Client: The target is bacterial Immunity protein 53, possibly a single domain of it: MKNFQWLENWYESHHDGDWEHTYGIRIETIDNPGWKIEIDIAETKFENLEQIFCLIENNENDWHGIEIKNKKYTAVGDIKKLDFLIGKFRNIISTFSKKIIVAFEE

The starting nanobody is: EVQLVESGGGQVETGGSLRLSCQASGSLDDINRMAWFRQRPGKEREFVATIRIYNDKTTYGSSVKGRFTISRDNAKSTVYLQMNSLKPEDTAVYYCYAINPDETSWGQGTQVTVSS

Consultant: Every structure and binding outcome here is a computed prediction, and nothing has been measured.

Client: Numbering sequentially along each chain, the first step is p.Ile31Phe, in the binder's CDR1 loop. What happens?

Consultant: It is predicted to bind more tightly and becomes the current lead. Ile31 has no stable contact with the target, and Phe31 only grazes target Lys45. Elsewhere, binder Pro101 now rests against target Asn9. With so little direct contact, the larger ring may work by settling the loop or adjusting how the binder sits.

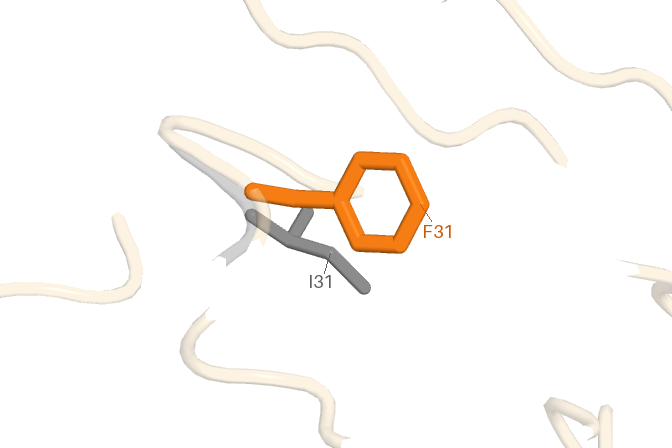
Binder mutation p.Ile31Phe, with the old side chain gray and the new one orange; target residues, blue in close-ups, are too distant to appear. Throughout, dashed lines are the polar contacts of just the one model drawn; the text follows the consensus of the predictions, so the two can differ.

Client: What about p.Ser27Arg, also in CDR1?

Consultant: The prediction is essentially unchanged, so Ser27 stays. Serine makes no lasting contact, whereas the longer arginine reaches target Phe104, and binder Arg33 picks up contact with target Asp16. An added contact evidently need not improve a design.

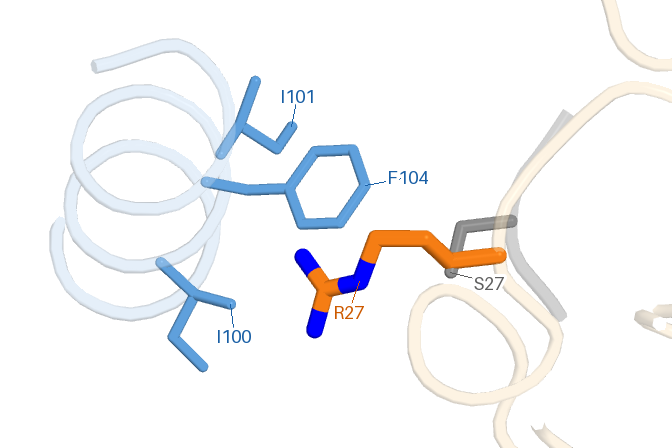
Mutation p.Ser27Arg beside target Ile100, Ile101 and Phe104.

Client: And p.Tyr54Thr, in CDR2?

Consultant: That is expected to hurt badly, and it is dropped. Tyr54 lies along the target loop residues Glu43, Thr44, Lys45 and Glu47, and hydrogen-bonds to Glu47. With threonine, the binder cannot be placed reliably. Threonine keeps a hydroxyl but probably lacks the reach and broad ring needed to cover this loop.

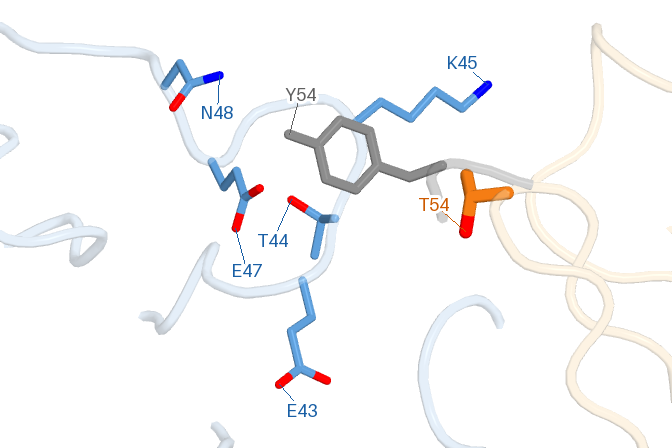
Mutation p.Tyr54Thr with target Glu43, Thr44, Lys45, Glu47 and Asn48.

Client: How does p.Asp29Glu in CDR1 fare together with p.Thr104Lys in CDR3?

Consultant: The pair comes out ahead in the prediction, and both join the current lead. Glu29 keeps the backbone hydrogen bond that Asp29 makes to target Lys45 and, being longer, also touches target Phe104. The binder's Thr104 has no regular partner, but its lysine replacement forms a salt bridge with target Glu12. Either gain could matter, and this step cannot separate them.

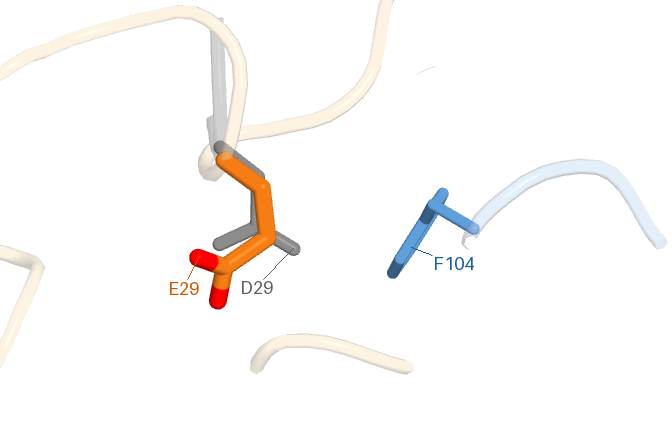
Mutation p.Asp29Glu beside target Phe104.

Client: What if p.Asn32Arg in CDR1 is combined with p.Pro101Ala in CDR3?

Consultant: That design is predicted to bind more weakly, so neither is kept. Arg32 still touches target Ser13 and His14, but trades asparagine's hydrogen bonds to them for one to the Glu43 backbone. Ala101 retains proline's contact with target Trp6 and Trp10 and its backbone bond to Asn9, but fits less closely against Asn9. Binder Arg52 gains salt bridges to target Asp18 and Glu43 while losing its bond to the His14 backbone, and binder Glu29 loses its bond to target Lys45. Neither mutation can be blamed alone.

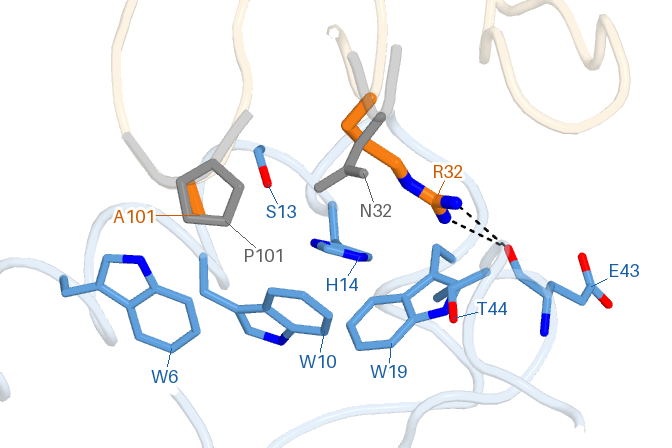
Mutations p.Asn32Arg and p.Pro101Ala with target Trp6, Trp10, Ser13, His14 and Glu43.

Client: What does p.Ile99Asn do in CDR3?

Consultant: It comes out far behind in the prediction and is discarded. Ile99 leans against Glu12 and Ser13 on a target helix, while asparagine touches only Ser13. Binder Arg33 loses its bond to the target Glu12 backbone, and binder Arg52 its bonds to target His14, despite new salt bridges to Asp18 and Glu43. Even polar residues offer carbon surface, which isoleucine probably fits better.

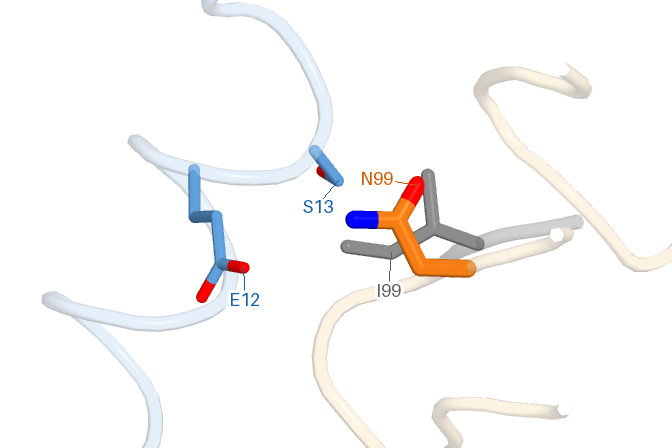
Mutation p.Ile99Asn with target Glu12 and Ser13.

Client: How about p.Thr59Gly in CDR2 with p.Pro101Arg in CDR3?

Consultant: Predicted binding is much weaker, and the current lead stands. In the lead, Thr59 hydrogen-bonds to the backbone of target Asp16, and Pro101 nestles against target Trp6, Asn9 and Trp10. The variant yields no trustworthy arrangement. Glycine removes a bonding hydroxyl, and a long, charged arginine may crowd the tryptophans, but their shares of the damage are unknown.

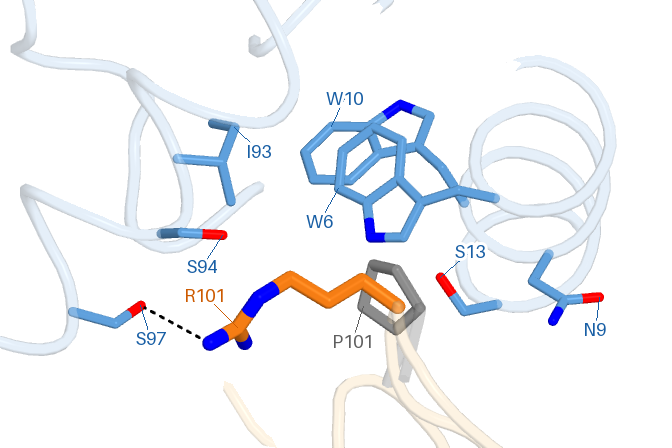
Mutation p.Pro101Arg with target residues including Trp6, Asn9, Trp10 and Ser13.

Client: And p.Tyr97Val, in CDR3?

Consultant: It is expected to hurt, so Tyr97 remains. Tyrosine hydrogen-bonds to target Glu12, whereas valine has no persistent contact. Binder Ile99 also loses touch with Glu12, so the ring may matter for supporting nearby packing, apart from its own bond.

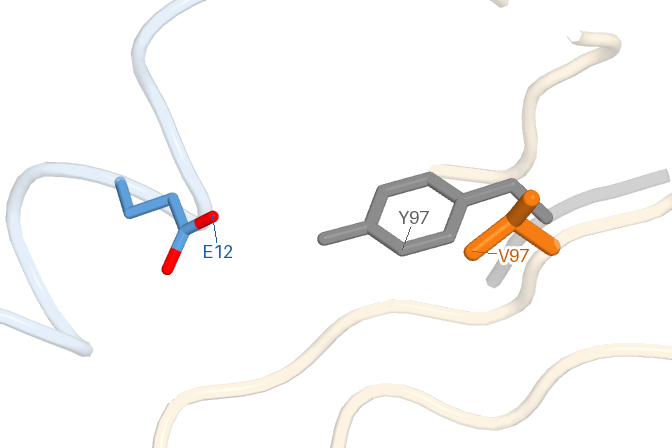
Mutation p.Tyr97Val beside target Glu12.

Client: How does p.Ser27Arg do now that the lead carries Glu29 and Lys104?

Consultant: It again comes out level in the prediction and is not adopted. Ser27 now brushes target Phe104, and arginine makes fuller contact with that ring. Perhaps restraining such a flexible side chain costs about as much as the contact gains.

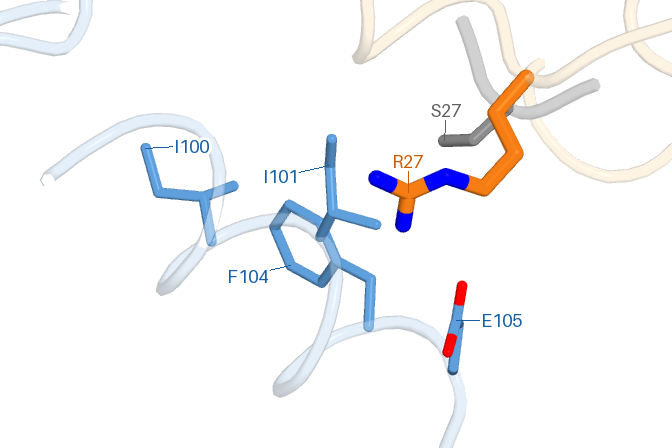
Mutation p.Ser27Arg with target Ile100, Ile101, Phe104 and Glu105.

Client: What about p.Ser27Asp plus p.Asn32Lys, both in CDR1?

Consultant: Together they are expected to hurt greatly, and both are rejected. Ser27 only skims target Phe104, while Asn32 hydrogen-bonds to target Ser13 and His14. The new complex is too uncertain to read. Lysine might disrupt those bonds and be repelled by target Lys45, but the aspartate could also contribute.

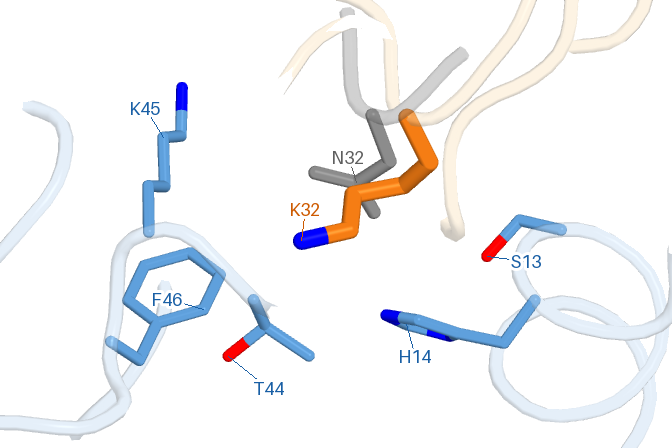
Mutation p.Asn32Lys with target Ser13, His14, Thr44, Lys45 and Phe46.

Client: What follows from p.Arg33Gly, in CDR1?

Consultant: The binder is predicted to bind far more weakly, so Arg33 is retained. Arginine hydrogen-bonds to the target backbone at Glu12, Ser13 and His15, where a helix gives way to a loop. With glycine, no dependable binding position emerges. Helix ends like this expose carbonyl oxygens that suit arginine's donors, and glycine probably forfeits that anchor while loosening the binder's loop.

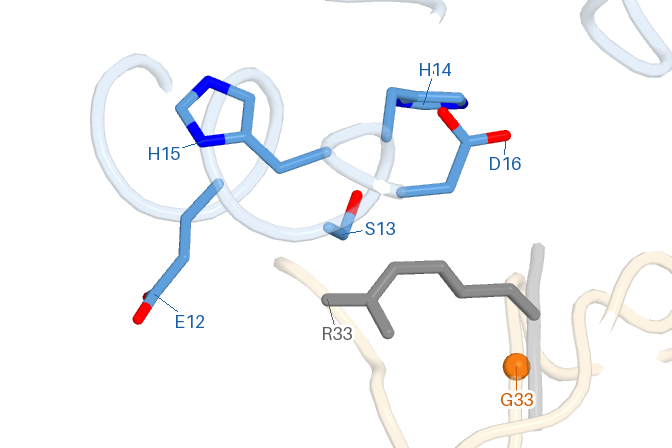
Mutation p.Arg33Gly with target Glu12 through Asp16.

Client: And p.Arg52Asn, in CDR2?

Consultant: It makes little difference to the prediction, and the current lead keeps Arg52. Arginine hydrogen-bonds to target His14 and the Glu43 backbone, touches Trp19 and forms a salt bridge with Asp16. Asparagine preserves only the Glu43 bond, while binder Lys104 adds close contact with target Glu12. The contacts do not explain why so much can be lost so cheaply.

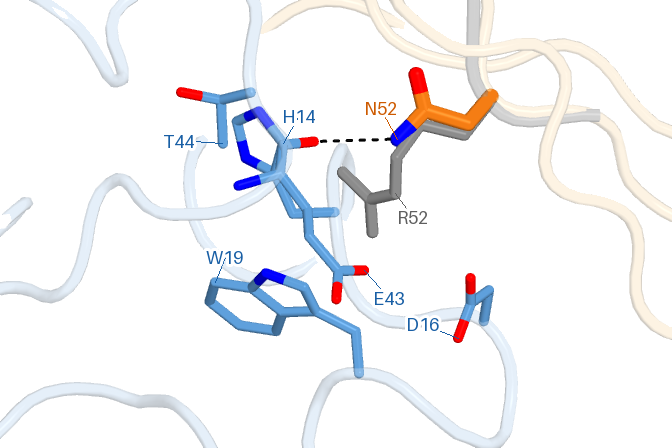
Mutation p.Arg52Asn with target His14, Asp16, Trp19, Glu43 and Thr44.

Client: In the same loop, what about p.Arg52Tyr with p.Tyr54Ser?

Consultant: This pair falls far behind in the prediction and is set aside. No credible placement remains to compare with Arg52's contacts around target His14 or Tyr54's along target Glu43 to Glu47. Losing the ring at 54 is a plausible cause, given the threonine result, though a rigid tyrosine at 52 may also fit poorly.

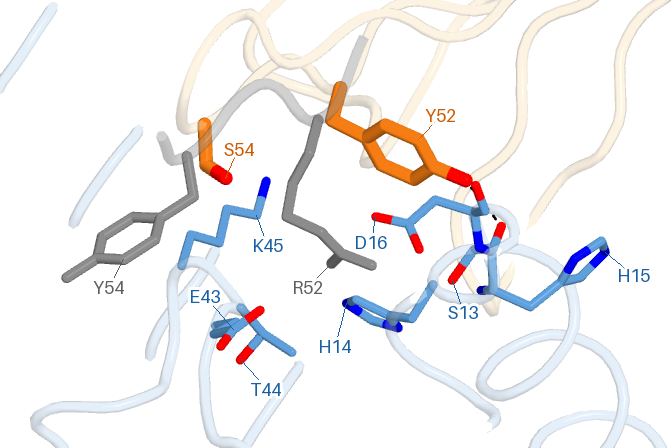
Mutations p.Arg52Tyr and p.Tyr54Ser with target Ser13 through Asp16 and Glu43 through Lys45.

Client: How does p.Phe31Leu fare in CDR1?

Consultant: Weaker binding is predicted, so Phe31 stays. Both side chains merely graze target Lys45, but with leucine, binder Arg33 loses packing against target Ser13, and binder Pro101 against target Asn9. Since isoleucine also trails phenylalanine, the aromatic ring may help position other interface residues.

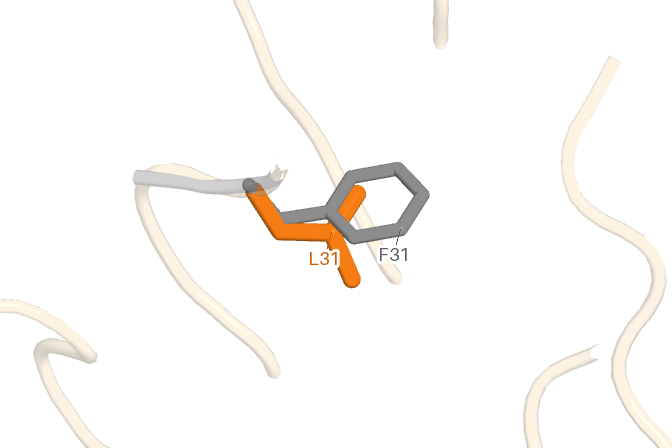
Mutation p.Phe31Leu, with no target residue near enough to draw.

Client: What about p.Ile99Val, in CDR3?

Consultant: It is expected to hurt severely and is not kept. Valine holds on to target Ser13 but loses Glu12, and binder Arg52 loses its bond to the target Glu43 backbone. Valine is hydrophobic too and just one carbon smaller, so together with the asparagine result, this suggests that precise shape and reach matter here.

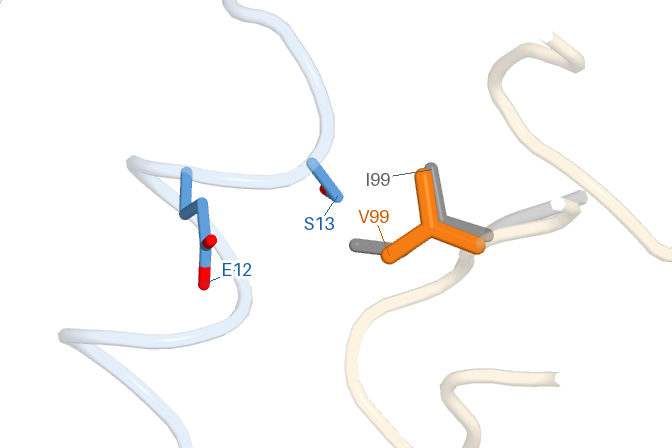
Mutation p.Ile99Val with target Glu12 and Ser13.

Client: And p.Asn32Asp, in CDR1?

Consultant: That is expected to help, and it enters the current lead. Like asparagine, aspartate sits against target Ser13 and His14, keeping the hydrogen bond to Ser13 but not to His14. At target Glu12, binder Lys104 gains packing while binder Tyr97 loses its bond. These contacts do not clearly explain the gain. A negative charge may suit nearby target Lys45, which would fit the setbacks with arginine and lysine here, although both came with other mutations.

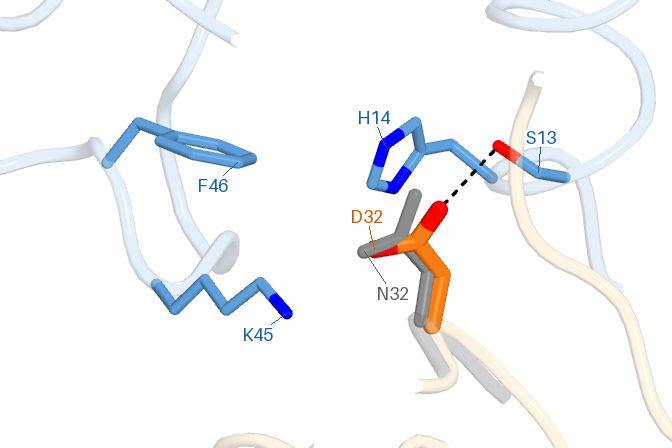
Mutation p.Asn32Asp with target Ser13, His14, Lys45 and Phe46.

Client: Which design is best overall?

Consultant: The one carrying p.Asp29Glu, p.Ile31Phe, p.Asn32Asp and p.Thr104Lys. It is predicted to bind far more tightly than the start, with a confidently modelled interface: EVQLVESGGGQVETGGSLRLSCQASGSLEDFDRMAWFRQRPGKEREFVATIRIYNDKTTYGSSVKGRFTISRDNAKSTVYLQMNSLKPEDTAVYYCYAINPDEKSWGQGTQVTVSS

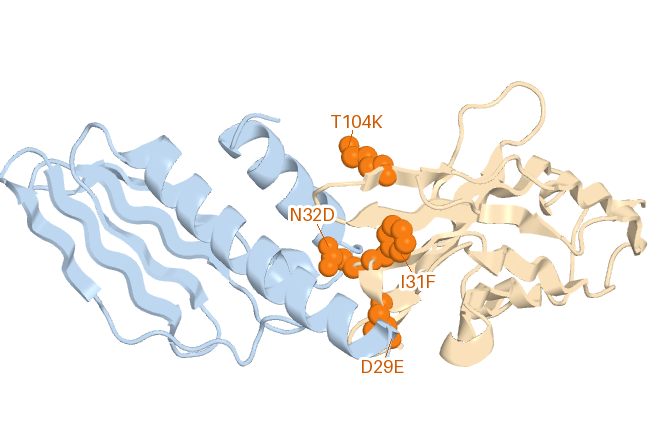
The final complex, with the target pale blue, the binder pale orange and the changed side chains as orange spheres.

Client: So what does this target want from a binder?

Consultant: The predictions favor a binder that grips both the helix end around target Glu12 to His15 and the loop from Glu43 to Glu47. The clearest binder anchors are Arg33, donating hydrogen bonds to the target backbone, Ile99, fitting closely against the helix, and Tyr54, spreading its ring along the loop. They also favor an aromatic residue at binder position 31, aspartate at 32 and tyrosine at 97. Glu29 and Lys104 are supported only as a pair. Thr59 and Pro101 look worth keeping, though neither is changed alone.

Binder position 27 tolerates arginine and 52 tolerates asparagine, without predicted gain. The predictions argue against shrinking the side chains at 33, 54, 97 or 99, against an aliphatic residue at 31 and, more tentatively, against positive charge at 32.